Biochemist: The target is a bacterial isochorismatase, and the binder is a nanobody.

Target sequence: MKCLLVIDMQEDYVGDSRNVKMYPYNTKELIDLINEKLLEYTSESVIYIVNRFFWELSRKPKRLVNGLSVISNNVFEKRKASCFSNKQLLAYLQNINARELELVGVDGNYCIKASAIDGVVNGYKILFNESLIGIGNHGKFQKTKNTLQRMGIIFKS

Starting nanobody: QVQLQESGGGLVQAGGSLRLSCTYSGQISSIVALGWFRQAPGKERETVATIKVGDGSTQYADAVKGRFTISRDNAKDTVYLEMNSLKPEDTAVYYCASGTRLRGGGVVDNWGQGTQVTVSS

This is the structural model for those sequences.
């Protein structure tokens, strides 16, 4: 089964009130393109990942960004860069016999990178489409891309 | 990188007090949060208290509210955990940690080596 992982598309990082210096994405375009991609997937095969930093003790659910299509209840919270740090996510992917993961969301140099690496280590085929991934530091991204390509990650544009 | 060094741990009787200190150095201007964490034998590491650098706001685990206080001395690059009314259940290795913001929304966490706190009954 091919699954879509929508990573960190939350109000904190891609919402209108975000710290734009830290999260300098073209957020309207990114949301629109991800919404188009979502049309290719069934509800069961769409997974949303939200991030909570270690210093955030509130238990209030993180909000997915306004305007993002939410077509499933498969929402998993992570507290580390890689979404595979959430073992319930791994169990869900195994239960639905996931084999291939398309990664979209933010940030290509951090959470997406770490999740892609762990996805390969866990035996998944990883698809990385730059047009569906927010990248805050483009100067750093060439090194990130080289690392991911050496691990056999498939880049689309 | 940020380096963190804890001190002030030790043995104390139940009902007693200790003050832990954590000095941080290196690329400290990009720290956005500091925190104290603990790990008791056979248990997972848990958050004790956190402080945000920007607004000074603090958060505490339920088990320590009203007994523990986190504070920061910006002039000394030091974060403190003042622990009062200590219980045997507070026995653990206590760790200091920092969150450092990177451009593009990345965060790197850095951890100290830990300091032992033992509360005898």
């Amino acid at each position: 089964m091919k699954c879509l992982l929508v990573i960190d598309m939350q109000e904190d990082y891609v919402g209108d009130s975000r710290n734009v210096k830290m999260y300098p994405y073209n957020t309207k375009e990114l949301i629109d393109l991800i919404n188009e991609k979502l049309l290719e997937y069934t509800s069961e095969s769409v997974i949303y990942i939200v991030n909570r930093f270690f210093w955030e003790l509130s238990r209030k659910p993180k909000r997915l960004v306004n305007g993002l299509s939410v077509i499933s209840n498969n929402v998993f919270e992570k507290r580390k860069a890689s979404c595979f740090s959430n073992k319930q996510l791994l169990a869900y992917l195994q239960n639905i016999n996931a084999r291939e993961l398309e990664l979209v969301g933010v940030d290509g140099n951090y959470c997406i990178k770490a999740s892609a690496i762990d996805g390969v280590v866990n035996g998944y085929k990883i698809l990385f489409n730059e047009s569906l991934i927010g990248i805050g530091n483009h100067g750093k991204f060439q090194k990130t891309k080289n690392t991911l390509q050496r691990m056999g990650i498939i880049f689309k544009s | 990188q940020v380096q963190l060094q804890e001190s002030g741990g030790g043995l104390v009787q139940a009902g007693g007090s200790l003050r832990l200190s954590c000095t941080y150095s290196g690329q400290i201007s990009s720290i956005v949060a500091l925190g104290w964490f603990r790990q008791a034998p056979g248990k997972e590491r848990e958050t004790v208290a956190t402080i945000k650098v920007g607004d000074g706001s603090t958060q505490y685990a339920d088990a320590v509210k009203g007994r523990f206080t986190i504070s920061r001395d910006n002039a000394k690059d030091t974060v403190y955990l003042e622990m009062n009314s200590l219980k045997p259940e507070d026995t653990a290795v206590y760790y200091c940690a920092s969150g450092t913001r990177l451009r593009g929304g990345g965060v790197v966490d850095n951890w100290g080596q830990g300091t032992q706190v033992t509360v005898s009954s």

Which site are we discussing?

Structural biologist: A group of target loops, including Lys21 to Tyr25, Phe53 to Leu57, and the regions around Tyr110 and Gly136. Numbering is sequential along each chain, not an antibody scheme. All structures and binding changes here are computed, not measured.

Biochemist: The first step is R103G, in CDR3. Does it help or hurt?

Structural biologist: Neither, by prediction. The starting nanobody has no reliable pose, and the new Gly103 only grazes target Tyr110. The start remains the running best.

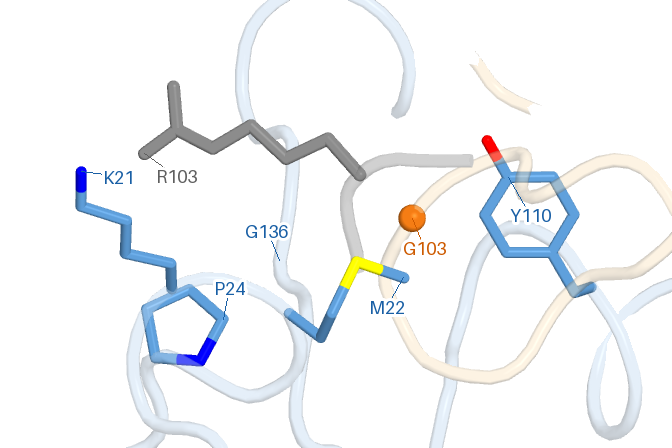
R103G near target Met22, Tyr110 and Gly136, with the old side chain gray, the new one orange and target residues blue. Each close-up shows one of several predicted models, with close polar atoms joined by dashes; the text follows the consensus of the predictions, so the two can differ.

Biochemist: Would A33G, S98N and R103E together make a stronger or weaker binder?

Structural biologist: A weaker one is predicted. Neither version docks convincingly, so contacts cannot explain why.

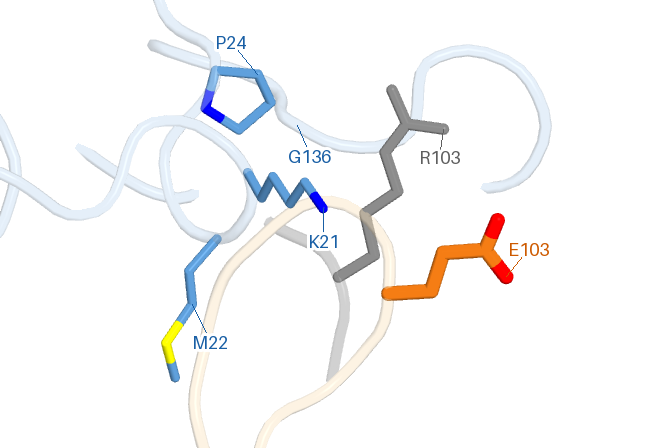
R103E with target Lys21, Met22, Pro24 and Gly136.

Biochemist: With V32M, S98N and V107H, does the binder become less sticky?

Structural biologist: No, it is modelled as about equally sticky. These CDR1 and CDR3 mutations leave its placement uncertain and are not kept.

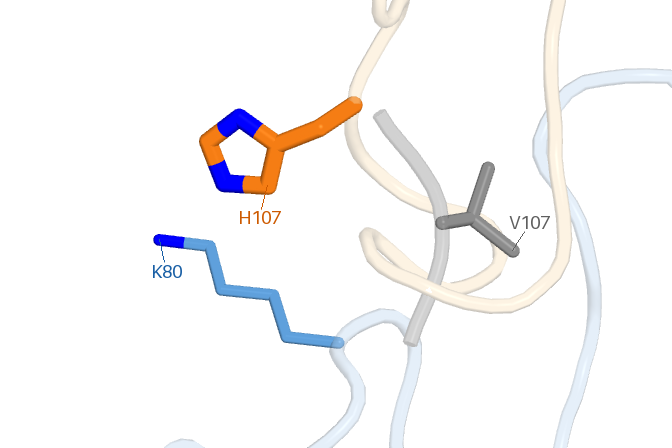
V107H near target Lys80, with the old binder laid onto the new pose.

Biochemist: Are V32A, L102G and D109T expected to increase affinity?

Structural biologist: No, a decrease is expected. They trim two hydrophobic side chains and remove a charge, but there is no dependable pose to interpret.

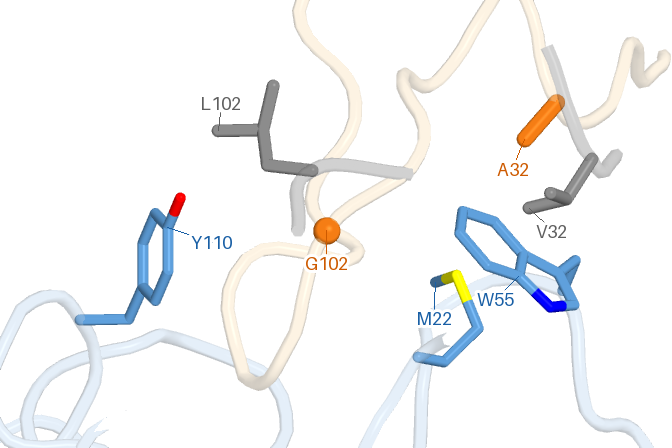
L102G and V32A with target Met22, Trp55 and Tyr110.

Biochemist: Might Q59I, in CDR2, make it bind more poorly?

Structural biologist: Yes, poorer binding is expected. A polar amide becomes a branched hydrocarbon, with the interface still unresolved.

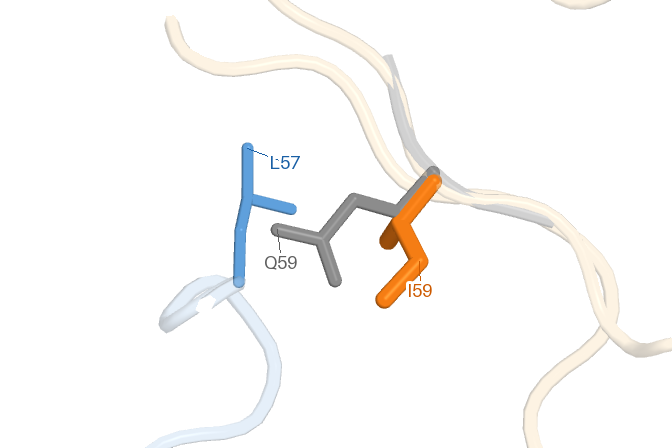
Q59I near target Leu57, with the old binder laid onto the new pose.

Biochemist: Do S98E, G104I and D109V render the binder less effective?

Structural biologist: Yes, in the prediction. They relocate a negative charge and add hydrophobic bulk in CDR3, without yielding trustworthy contacts.

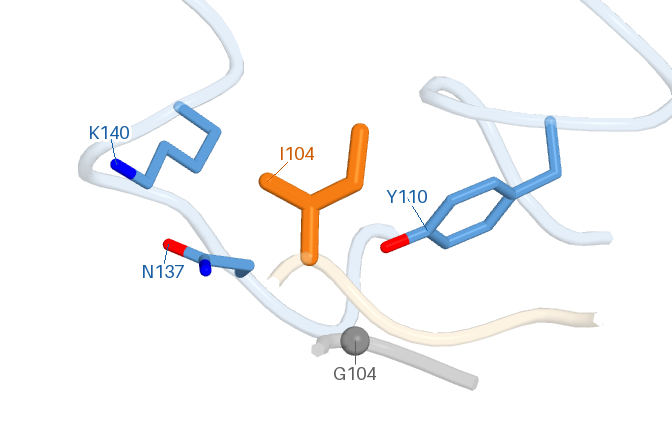
G104I near target Tyr110, Asn137 and Lys140, with the old binder laid onto the new pose.

Biochemist: Do T50N, G99L and G104P help or hurt?

Structural biologist: They are predicted to hurt. Replacing two glycines may restrict the shapes CDR3 can take, though no settled pose supports that. The start is still the running best.

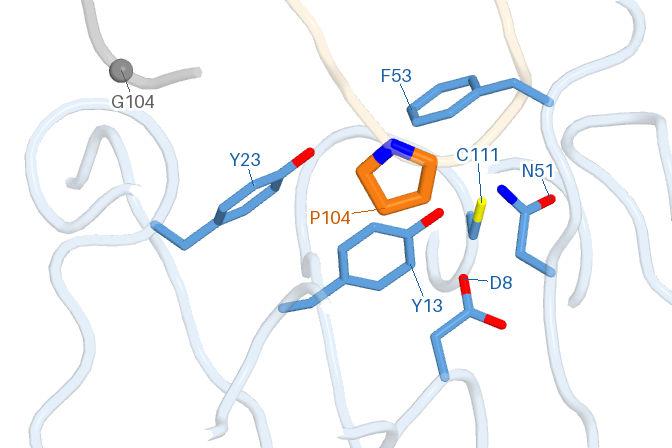
G104P near target Tyr23, Phe53 and Cys111, with the old binder laid onto the new pose.

Biochemist: Would you call R101L a stronger or weaker binder?

Structural biologist: Far stronger, as modelled, and it becomes the running best. A credible pose appears, with CDR3's Leu101 against target Met22 and Phe53. Those nonpolar side chains probably suit leucine better than charged arginine, which is costly to pull out of water.

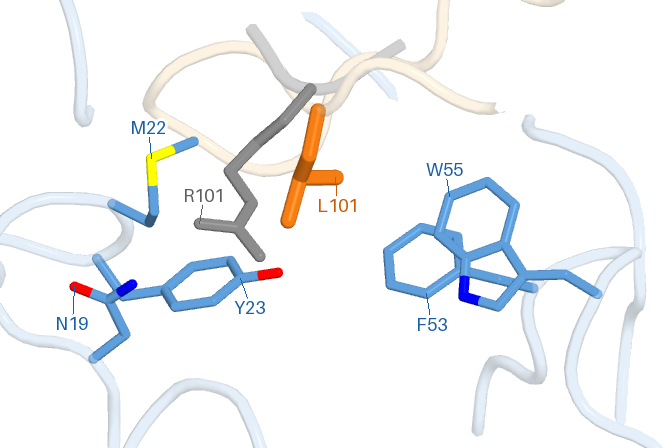
R101L with target Met22, Tyr23, Phe53 and Trp55.

Biochemist: Add G105V to that. Does it become less sticky?

Structural biologist: Yes, far less by prediction, so we keep glycine. Gly105 lightly brushes target Met22, Tyr23, Phe53 and Tyr110, whereas with valine the pose becomes uncertain. This particular arrangement may lack room for a branched side chain.

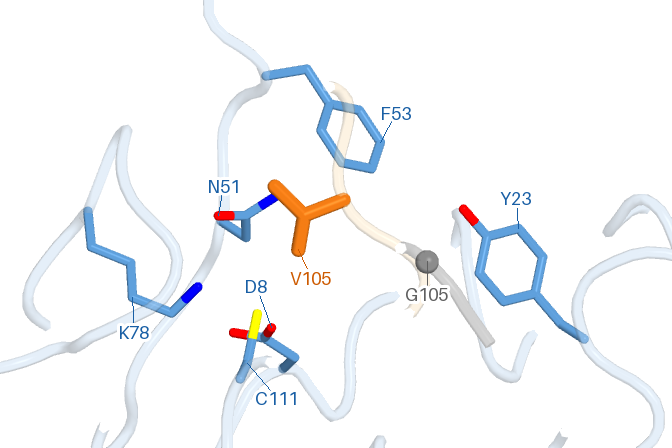
G105V near target Tyr23, Asn51 and Phe53, with the variant laid onto the earlier pose.

Biochemist: Is D109W expected to increase affinity?

Structural biologist: No, a large decrease is expected, and it is set aside. Asp109 rests against target Phe54, and tryptophan reaches Trp55 too. But binder Val32 loses Trp55, Thr50 loses its hydrogen bond to that residue's backbone, and Val107 loses Phe54. The big ring seems to gain its contact at other residues' expense.

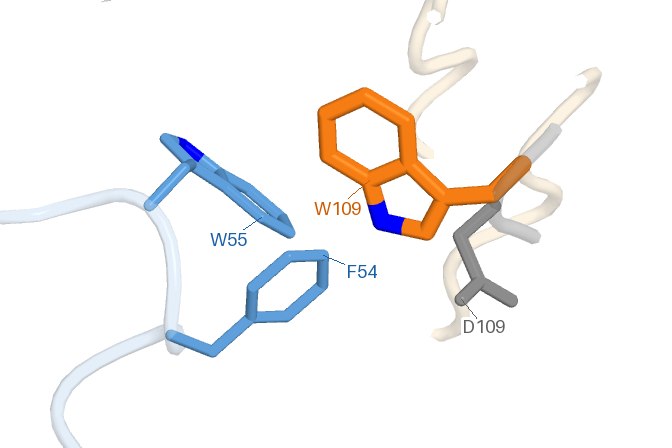
D109W with target Phe54 and Trp55.

Biochemist: Might T50Y, G105V, V107I and D109W together bind more poorly?

Structural biologist: No, better binding is predicted, and all four join the running best. Tyr50 gives up threonine's backbone hydrogen bond but lies against target Trp55 and Leu57. Val105 now nestles against target Phe53 and Tyr110, its backbone hydrogen-bonding to Tyr23. Ile107 keeps only Trp55 of valine's partners, Phe53, Phe54 and Trp55, while position 109 switches from Phe54 to Trp55.

Framework Phe37 also meets target Trp55, and Thr47 hydrogen-bonds to its backbone. Binder Val32 and Ala33 let go of Trp55, and Gln59 loses its bond to target Leu57's backbone. Two mutations that hurt alone are thus accommodated, probably because the interface rearranges around Trp55, though no single mutation can take the credit.

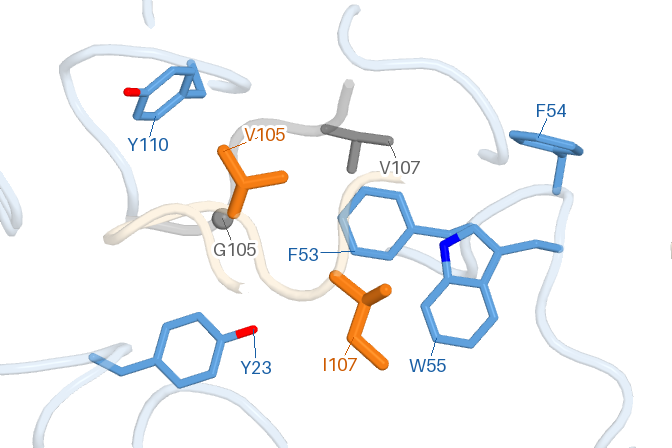
G105V and V107I with target Tyr23, Phe53, Phe54, Trp55 and Tyr110.

Biochemist: Do K52I, L101I and R103S render it less effective?

Structural biologist: No, it is modelled as more effective, and this step becomes the running best. Ile101 retains target Met22 and adds Lys21. Ser103 sheds arginine's packing against target Pro24 and Gly136 but keeps the hydrogen bond to Gly136's backbone. Position 52 has no lasting contact either way. Elsewhere, binder Thr47, Ile107 and Trp111 gain packing against target Trp55, Met22 and Phe54, respectively. The fit may be snugger overall, but the contributions cannot be separated.

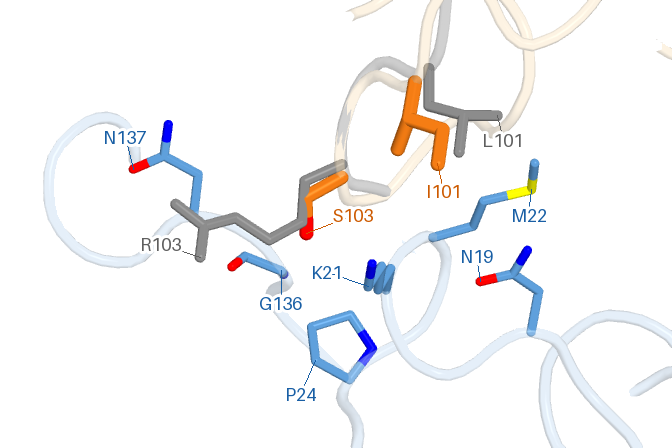
R103S and L101I with target Lys21, Met22, Pro24 and Gly136.

Biochemist: Does G104V help or hurt?

Structural biologist: It hurts greatly in the prediction. Valine keeps glycine's backbone-to-backbone hydrogen bond with target Met22 and adds contacts with target Tyr25, Asp107 and Tyr110. However, binder Ile101 loses Lys21, Leu102 loses Tyr110, and Ser103 loses its Gly136 bond. A side chain here seems to push the neighbouring residues out of place.

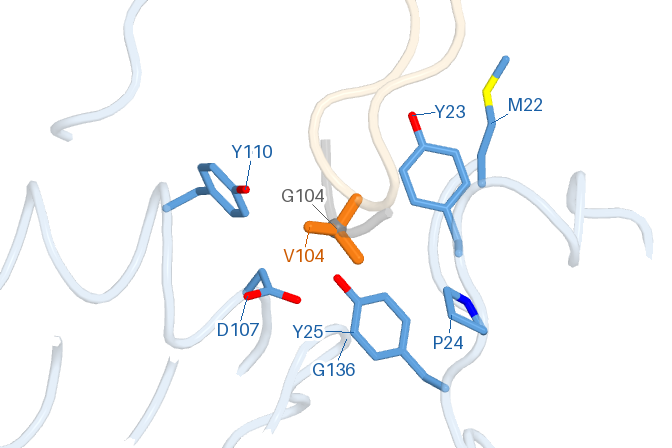
G104V with target Met22, Tyr25, Asp107 and Tyr110.

Biochemist: Back on the running best, would Y50M, L102N, S103L and W109F be stronger or weaker?

Structural biologist: Far weaker, as computed. Met50 only skims target Trp55, where tyrosine engages both Trp55 and Leu57. Asn102 gives up target Tyr110 for a faint touch on Met22, and Ile101 loses Lys21. Leu103 trades serine's hydrogen bond for packing against target Met22, Pro24, Gly136 and Asn137, while Phe109 retains Trp55. The losses plausibly outweigh the new packing, though no one mutation can be blamed.

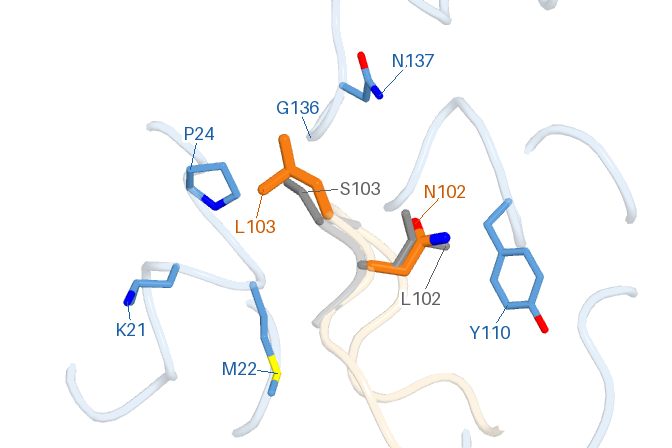
S103L and L102N with target Met22, Pro24, Tyr110, Gly136 and Asn137.

Biochemist: With S103T, G104S and V105I instead, is it less sticky?

Structural biologist: Yes, it is predicted to be much less so. Thr103 touches target Pro24 and Gly136 but lacks serine's hydrogen bond. Ser104 keeps the Met22 bond, adds one to target Asp107, and presses against Asp107 and Tyr110. Ile105 preserves valine's contacts. Meanwhile binder Ile101, Leu102 and Ile107 lose Lys21, Tyr110 and Met22, respectively, again suggesting a displaced loop.

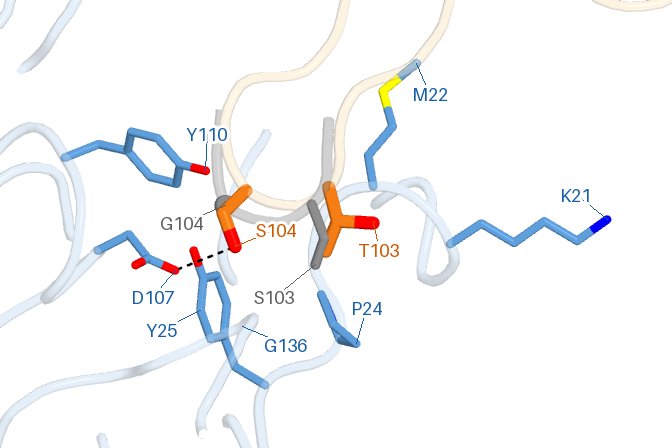
G104S and S103T with target Met22, Pro24, Asp107, Tyr110 and Gly136.

Biochemist: Is G104S alone expected to increase the running best's affinity?

Structural biologist: No, a large decrease is expected. Serine keeps the Met22 bond and both touches and hydrogen-bonds to target Asp107, yet binder Ile101 loses Lys21, Ser103 its Gly136 bond, and Ile107 Met22. Since both serine and valine fare badly, glycine's small size or backbone freedom probably matters more than polarity.

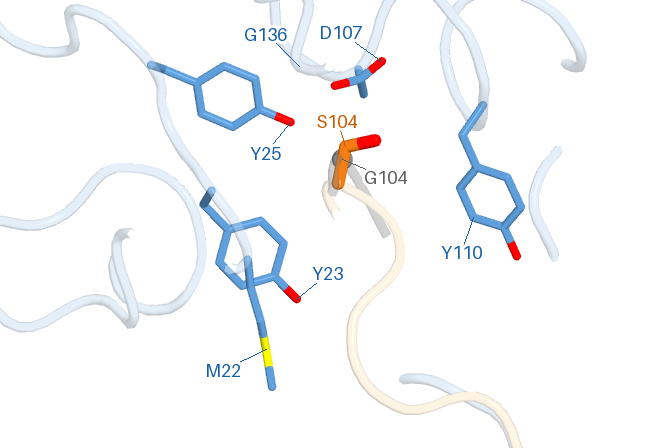
G104S with target Met22, Asp107, Tyr110 and Gly136.

Biochemist: Which design comes out best overall?

Structural biologist: The one from step twelve, carrying T50Y, K52I, R101I, R103S, G105V, V107I and D109W. It has a confidently modelled interface and is predicted to bind far better than the start.

Final nanobody: QVQLQESGGGLVQAGGSLRLSCTYSGQISSIVALGWFRQAPGKERETVAYIIVGDGSTQYADAVKGRFTISRDNAKDTVYLEMNSLKPEDTAVYYCASGTILSGVGIVWNWGQGTQVTVSS

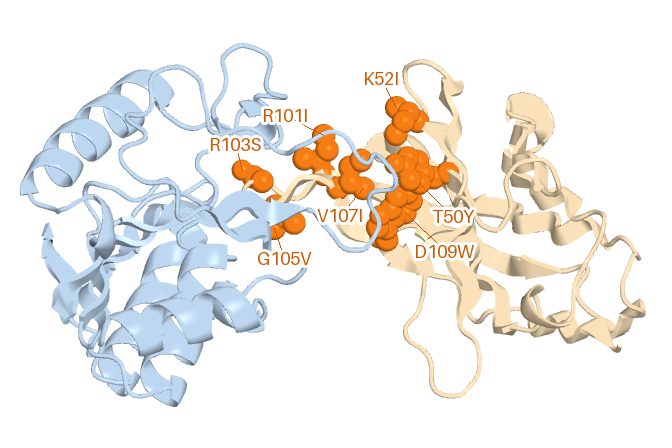
The whole final complex, with the target pale blue, the binder pale orange and side chains that differ from the start as orange spheres.

Biochemist: So what does this target want from a binder?

Structural biologist: The predictions favor aromatic and aliphatic side chains around target Phe54, Trp55 and Leu57, supplied by binder Phe37, Tyr50, Ile107, Trp109 and Trp111. Alongside them, binder Thr47 hydrogen-bonds to Trp55's backbone, Gln59 rests on Leu57, and Asp62 forms a salt bridge with target Arg59.

In CDR3, they favor a branched hydrophobic residue at 101 against target Met22, leucine at 102 against Tyr110, serine at 103 bonding to Gly136, and glycine at 104 pairing with Met22's backbone. Valine at 105 fits against target Phe53 and Tyr110, but like tryptophan at 109, it is favored only with accompanying mutations. The predictions argue against arginine at 101, a side chain at 104, and contacts gained by dislodging the rest of that loop.